How can a small helical protein grip a surface where greasy side chains sit among polar groups and exposed loop backbone? Burying nonpolar surface is favorable, but a polar group stripped of water needs a new partner. Here that problem faces a 66-residue minibinder, and the target is a protein-tyrosine-phosphatase from jawed vertebrates, possibly a single domain of it.

Target sequence: MNTTVRRPKAHSRFSKVTKSLYLSNEEAAYNKTLLHAHRITCVINVSVQGPVGIPSVPEYLHIPVADTPNSPLCNYFETVADKIHEVEVNGGCTLVHCVAGISRSATLCLAYLMKHRAMTLREAHTHLKKRRPFIEPNLGFWSQLIGYELQLYGKNTV

Starting binder sequence: GYEEALRELYEYIEAFRRASGNEQESSEALQPVEFLKNAEEVRAFLRFISGMPEIKEAMERAAARQ

Structure prediction before any mutation:
């Protein structure tokens, strides 16, 4: 492939959230070259549709949640945050994606950063925004993250 | 308390809907969500959204037109 004309847009790449955690849109998530290059061992698909697995990836989780303010993504915060941490401790890397890599997958990354990287919601948002500037969780997901921060820390920082 | 915090949030959401110029499209995005269970969460959410640059700029432009 000739890449000398134009670099791929940010939407077609993985954003590195931590050493062991990546965030992307759906198109990038099915790119086997990217999955291999980043040593992805776990894919978490947080979109309504998706396959039952990816043959070259040992672990695959499908969370069928729509990008709407009323979607209870918070019911998955603990499970997903703990899975990302487990994969890291076992020496693997996780990719979290949705369709656009803007709202649902970003929200789950923020929950992980709060629980397992000891970040406040403000710190997690600053961290993730620096690495993927166009993230924009919907406002219902923001309200769910605020509830999660209170659950984790007994207070809100925003 | 909680009811007072909710009233403040609803008033802000209604003002934002008018400032955005499309009350129908913005209603679900800014509709009060069932996930805010107490006054602290409601007020934290209100502080967060009122400080977001895109929302803050829209509200400031609407206030200037009045």
């Amino acid at each position: 492939m000739n890449t000398t004309v134009r670099r791929p847009k940010a939407h077609s790449r993985f954003s590195k959230v931590t050493k062991s955690l990546y965030l992307s849109n759906e198109e990038a998530a099915y790119n086997k070259t990217l999955l291999h290059a980043h040593r992805i061992t776990c894919v978490i698909n947080v979109s309504v549709q998706g396959p039952v697995g990816i043959p070259s990836v040992p672990e695959y989780l499908h969370i069928p949640v729509a990008d709407t303010p009323n979607s209870p993504l918070c019911n998955y915060f603990e499970t997903v945050a703990d899975k990302i941490h487990e994969v890291e401790v076992n020496g693997g890397c996780t990719l979290v994606h949705c369709v656009a890599g803007i709202s649902r997958s970003a929200t789950l990354c923020l929950a992980y950063l709060m629980k397992h990287r000891a970040m406040t919601l403000r710190e997690a948002h600053t961290h993730l925004k620096k690495r993927r500037p166009f993230i924009e969780p919907n406002l219902g997901f923001w309200s769910q993250l605020i509830g999660y921060e209170l659950q984790l820390y007994g207070k809100n920082t925003v | 308390g909680y009811e007072e915090a909710l009233r403040e949030l609803y008033e802000y959401i209604e003002a934002f809907r008018r400032a955005s110029g499309n009350e129908q499209e913005s209603s679900e995005a800014l509709q009060p969500v069932e996930f805010l269970k107490n006054a602290e969460e409601v007020r934290a959410f209100l502080r967060f959204i009122s400080g977001m640059p895109e929302i803050k700029e829209a509200m400031e432009r609407a206030a200037a037109r009045q």

All structures and outcomes here are computed by a model, not measured. Substitutions always refer to the binder, and each mutant is built from and compared with the best design so far.

## Mutant 1

What do p.Phe35Ser, p.Asn38Lys and p.Glu41Gln do to the starting design?

Prediction: The mutant underperforms in silico. Binder Phe35 originally rests against target Asn70, Pro72, Cys74 and Gln144, and binder Glu41 against target Leu150, while position 38 has no steady partner. Small serine may leave a gap, but the mutant cannot be placed reliably.

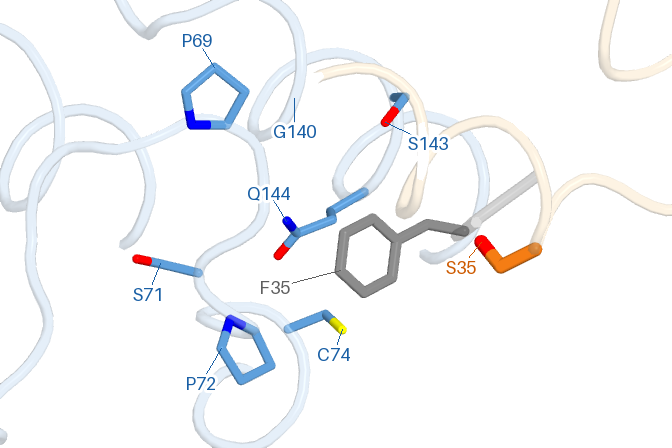
The p.Phe35Ser site near target Pro72, Cys74 and Gln144, with the old side chain gray, the new one orange and target residues blue. Throughout, dashed lines are the polar contacts of just the one model drawn; the description keeps to bonds found in a majority of the models.

## Mutant 2

How does the binder fare with p.Leu36Ala, p.Glu40Pro and p.Phe45Ile?

Prediction: The modelled interface deteriorates. The original residues touch target Ser143, Leu150, and Trp142 plus Ser143, respectively. New contacts are uncertain, though smaller side chains could loosen packing and proline could disturb the binder's third helix.

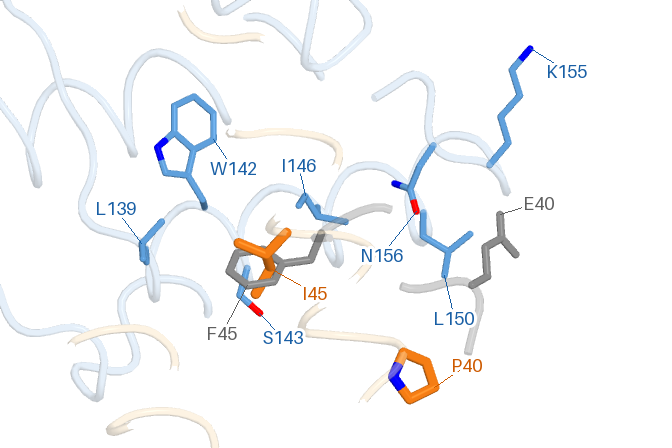
The p.Phe45Ile and p.Glu40Pro sites, with target Trp142, Ser143 and Leu150.

## Mutant 3

What follows from p.Phe35Ile, p.Arg47Ala and p.Glu54Ile?

Prediction: This combination underperforms in silico. Replacing binder Glu54 removes a like charge near target Glu136, but alanine cannot reproduce the hydrogen bond from binder Arg47 to the target's Val158 backbone. That loss or altered packing at position 35 may outweigh any relief, although the geometry is unresolved.

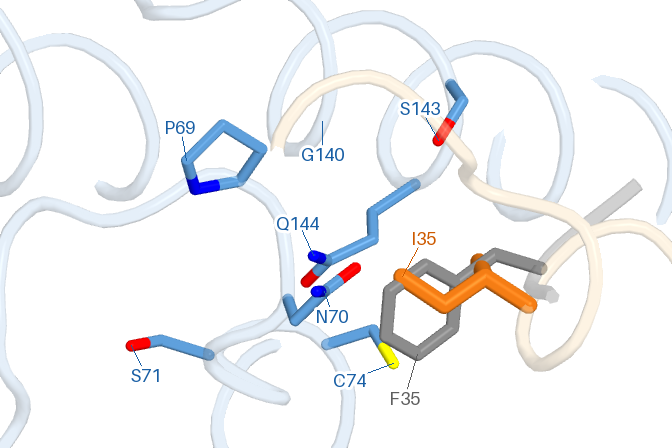
The p.Phe35Ile site, with target Asn70, Cys74 and Gln144.

## Mutant 4

What is the effect of p.Phe35Glu, p.Asn38Trp and p.Glu54Lys?

Prediction: The interface deteriorates in the model, with no dependable arrangement. Lysine could attract target Glu136, but putting a carboxylate where binder Phe35 meets target Pro72 may carry a dehydration cost. The tryptophan's contribution is unknown.

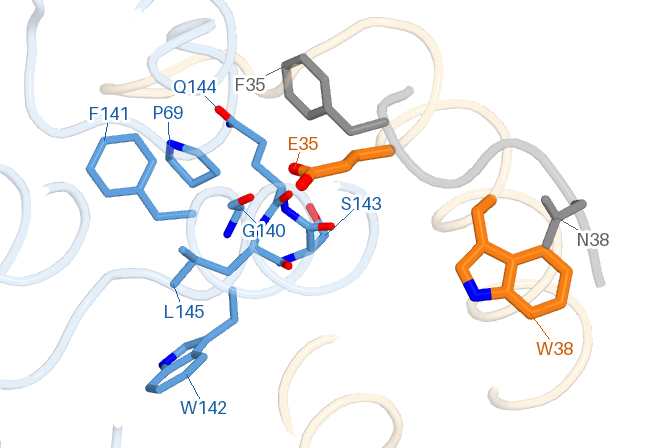
The p.Phe35Glu and p.Asn38Trp substitutions overlaid on the earlier pose, with target Trp142, Ser143 and Gln144.

## Mutant 5

How do p.Ala29Leu, p.Leu36Ile and p.Ala44Leu compare?

Prediction: Together they underperform in silico. Beforehand, binder Ala29 grazes target Leu139, binder Leu36 meets target Ser143, and binder Ala44 meets target Asn156. Added bulk or shifted branching may crowd these spots, though no trustworthy structure confirms it.

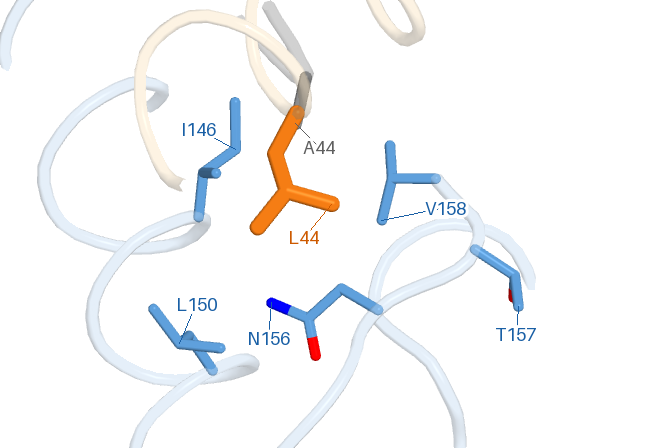
The p.Ala44Leu site, with target Ile146, Leu150 and Asn156.

## Mutant 6

What happens with p.Leu30Lys, p.Phe45Gln and p.Arg47Ala?

Prediction: The modelled interface deteriorates, so the start remains the best design so far. Binder Leu30 has no steady target contact, but the other substitutions remove a ring lying against target Trp142 and a hydrogen-bond donor to target Val158. Either loss could matter; the mutant's placement is uncertain.

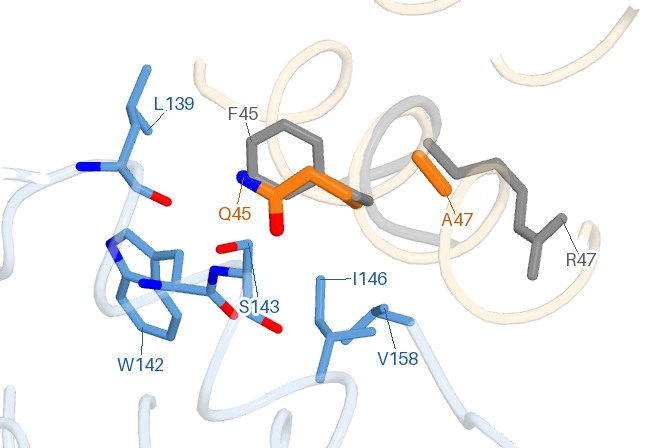
The p.Phe45Gln and p.Arg47Ala substitutions overlaid on the earlier pose, with target Trp142 and Val158.

## Mutant 7

What do p.Pro32Ala, p.Val33Ser and p.Glu41Met do?

Prediction: The mutant outperforms the start by a wide margin in silico, and all three substitutions carry forward. Unlike proline, binder Ala32 settles against target Leu139 and hydrogen-bonds through its backbone to target Ser143. Binder Met41 keeps the contact with target Leu150 and adds Gly147, while position 33 still has no steady partner.

Elsewhere, binder Glu28 gains target Pro69 and Leu139, and binder Phe45 loses target Trp142. Proline lacks the amide hydrogen that helices use, so its removal may let the second helix seat better, but no substitution is tested alone.

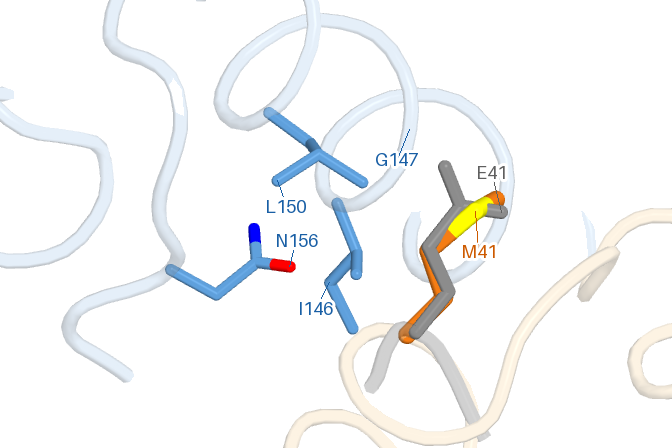
The p.Glu41Met site, with target Ile146, Gly147 and Leu150.

## Mutant 8

How does this design respond to p.Phe35Met, p.Met41Ile and p.Phe48His?

Prediction: Its modelled interface deteriorates sharply. The replaced residues cover the target's Asn70, Pro72 and Gln144 patch, its Gly147 and Leu150 patch, and its Trp142, respectively. Polar histidine may suit that tryptophan poorly, but the new contacts cannot be established.

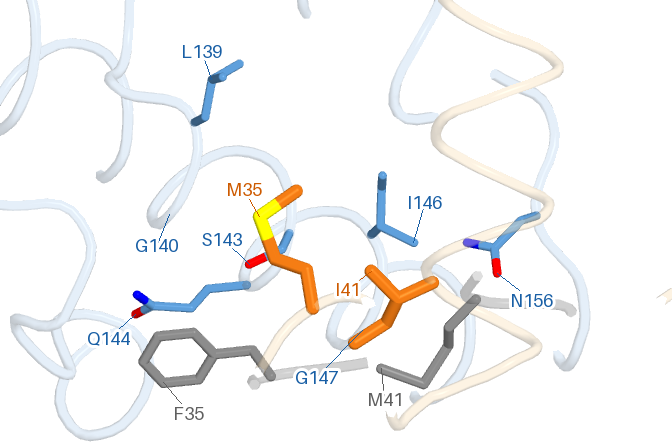
The p.Phe35Met and p.Met41Ile substitutions overlaid on the earlier pose, with target Gln144 and Gly147.

## Mutant 9

What does p.Phe48Tyr do alone?

Prediction: It underperforms severely in silico. Binder Phe48 lies against target Trp142, and tyrosine adds only a hydroxyl, yet the complex becomes poorly defined. The position seems to lack either room or a hydrogen-bond partner for that group.

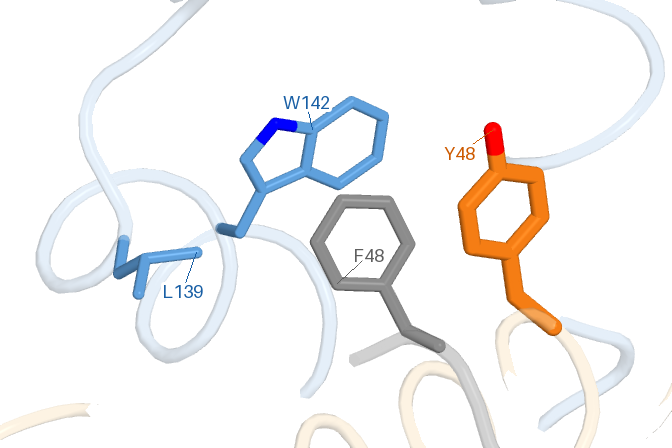
The p.Phe48Tyr substitution overlaid on the earlier pose, with target Leu139 and Trp142.

## Mutant 10

What results from p.Gln31Leu, p.Glu40Gln and p.Phe48Trp?

Prediction: The modelled interface deteriorates greatly. The original side chains meet target Pro69, Leu150 and Trp142, respectively, and their replacements cannot be located reliably. An oversized ring at position 48 would fit the tyrosine result, though the other substitutions may contribute.

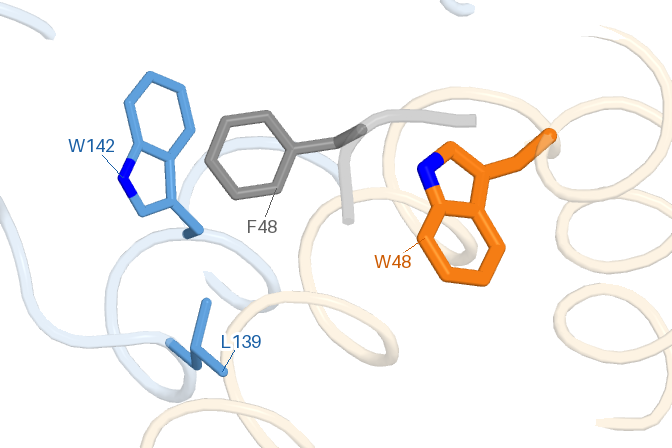
The p.Phe48Trp substitution overlaid on the earlier pose, with target Leu139 and Trp142.

## Mutant 11

How does p.Phe35His fare?

Prediction: Performance is essentially unchanged in silico, and binder Phe35 stays. Phenylalanine touches target Asn70, Pro72 and Gln144. Histidine trades target Pro72 for Gly140 and adds hydrogen bonds to target Gln144 and the Pro69 backbone. These bonds may just repay the cost of burying a more polar ring.

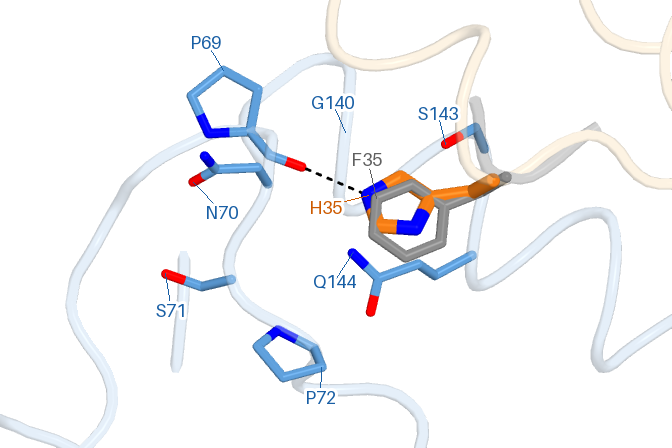
The p.Phe35His site, with target Pro69, Asn70, Gly140 and Gln144.

## Mutant 12

What do p.Glu28Asp, p.Met41Ala and p.Phe48Leu do together?

Prediction: The mutant underperforms heavily in silico. All three side chains shrink, at positions that previously reach target Pro69 and Leu139, Gly147 and Leu150, and Trp142, respectively. Lost reach is plausible, but without a settled structure or separate tests no one substitution can be blamed.

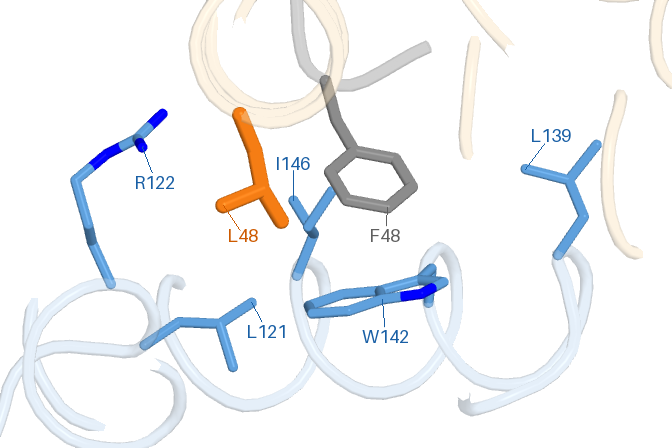
The p.Phe48Leu site, with target Leu139, Trp142 and Ile146.

## Mutant 13

What is the effect of p.Phe35Arg?

Prediction: The modelled interface holds about level, and the substitution is not kept. Arginine gives up the ring's packing against target Asn70 and Pro72, still leans on Gln144, and hydrogen-bonds to the Asn70 backbone. This target loop apparently accepts a suitable donor in exchange for nonpolar contact.

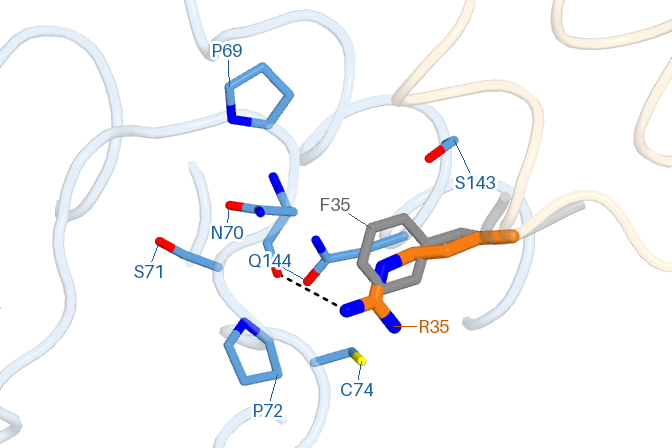
The p.Phe35Arg site, with target Asn70, Pro72 and Gln144.

## Mutant 14

What follows from p.Glu25Lys?

Prediction: It outperforms the best design so far in silico and carries forward. Binder Glu25, in the second helix, only brushes target Leu139, whereas lysine packs against it, plausibly using its long hydrocarbon stem. The charge reversal may also suit target Glu136, although no salt bridge is seen.

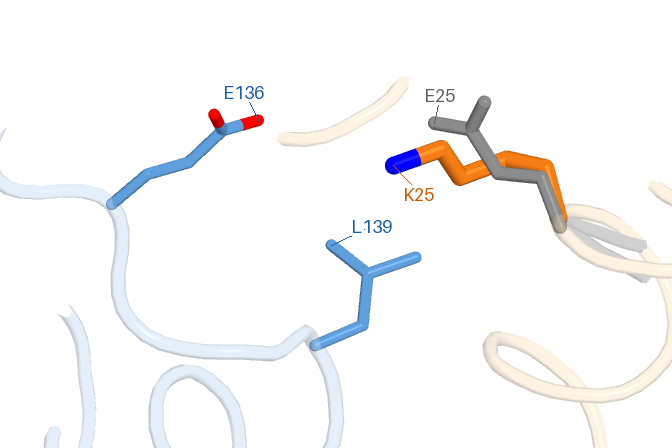
The p.Glu25Lys site, with target Glu136 and Leu139.

## Mutant 15

How do p.Ala32Ile, p.Phe35Ala and p.Glu40Ile affect the complex?

Prediction: The interface deteriorates drastically in the model, leaving its geometry in doubt. Branched isoleucine may crowd the space binder Ala32 occupies beside target Leu139 and Ser143. The mutant also sheds the ring at position 35 and binder Glu40, which by now both touches target Leu150 and hydrogen-bonds to the Asn156 backbone.

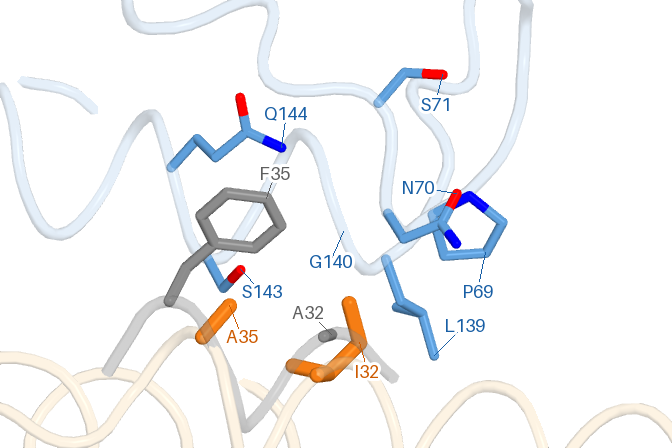
The p.Phe35Ala and p.Ala32Ile substitutions overlaid on the earlier pose, with target Asn70, Leu139 and Ser143.

## Mutant 16

What happens with p.Ala32Ile, p.Glu40Ser and p.Ile49Gly?

Prediction: This mutant underperforms by a large margin in silico. Position 32 again grows, serine may be too short to reach the target's Asn156 backbone, and glycine removes a side chain touching target Leu139 while possibly loosening the binder's third helix. No reliable structure distinguishes these explanations.

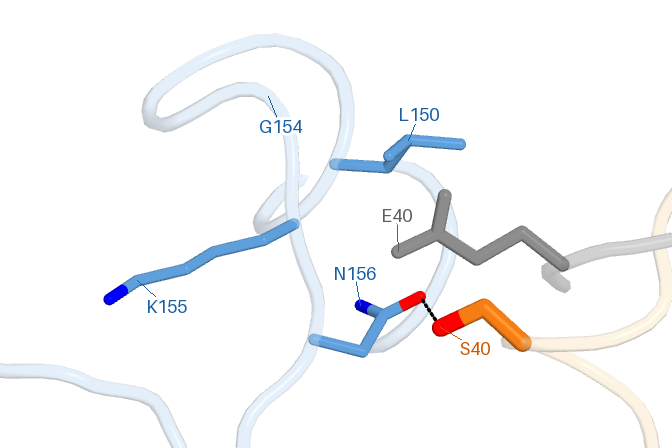
The p.Glu40Ser site, with target Leu150 and Asn156.

## Mutant 17

What results from p.Met41Glu, p.Phe48Leu and p.Ile55Phe?

Prediction: The modelled interface improves, and all three are kept. Binder Glu41 preserves methionine's contacts with target Ile146, Gly147 and Leu150, and binder Leu48 still meets target Trp142. In the fourth helix, binder Phe55 reaches target Leu139 where isoleucine has no steady contact, and binder Met52 gains target Trp142.

Wider nonpolar coverage may explain the gain, though credit cannot be divided. The result also suggests that methionine is not essential at position 41, and that mutant 12 reflects more than leucine at position 48.

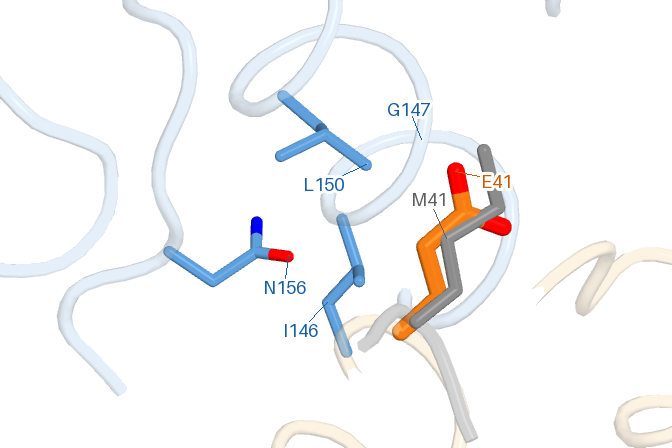
The p.Met41Glu site, with target Ile146, Gly147 and Leu150.

## What the target favors

Mutant 17 is the overall best, far outperforming the start in silico with a confidently predicted interface. Its net substitutions are p.Glu25Lys, p.Pro32Ala, p.Val33Ser, p.Phe48Leu and p.Ile55Phe.

Final binder sequence: GYEEALRELYEYIEAFRRASGNEQKSSEALQASEFLKNAEEVRAFLRLISGMPEFKEAMERAAARQ

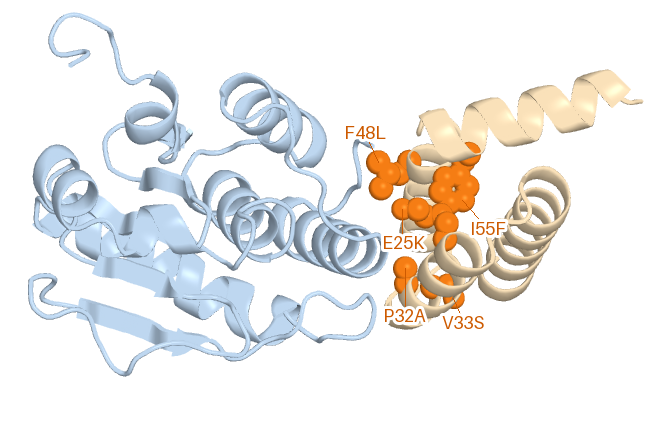
The whole final complex, with the target pale blue, the binder pale orange and side chains that differ from the start as orange spheres.

The predictions favor nonpolar cover over target Leu139, Trp142 and Ile146, supplied by binder Phe45, Leu48, Met52 and Phe55. They also favor lysine over glutamate at binder position 25, and small, helix-friendly Ala32, which joins binder Leu36 against target Ser143.

Around this center, long side chains that combine packing with polar contacts appear suitable. Binder Glu28 and Glu40 hydrogen-bond to the target backbone at Leu139 and Asn156, and binder Arg47 does so at target Val158. Binder position 41 accommodates glutamate or methionine, and position 35 takes phenylalanine, histidine or arginine about equally.

The clearest thing to avoid is tyrosine at binder position 48, where phenylalanine or leucine fits. More tentatively, because the evidence comes from combined substitutions, the predictions disfavor histidine or tryptophan there, proline or isoleucine at position 32, small residues at position 35, and replacing binder Glu40, Phe45 or Arg47.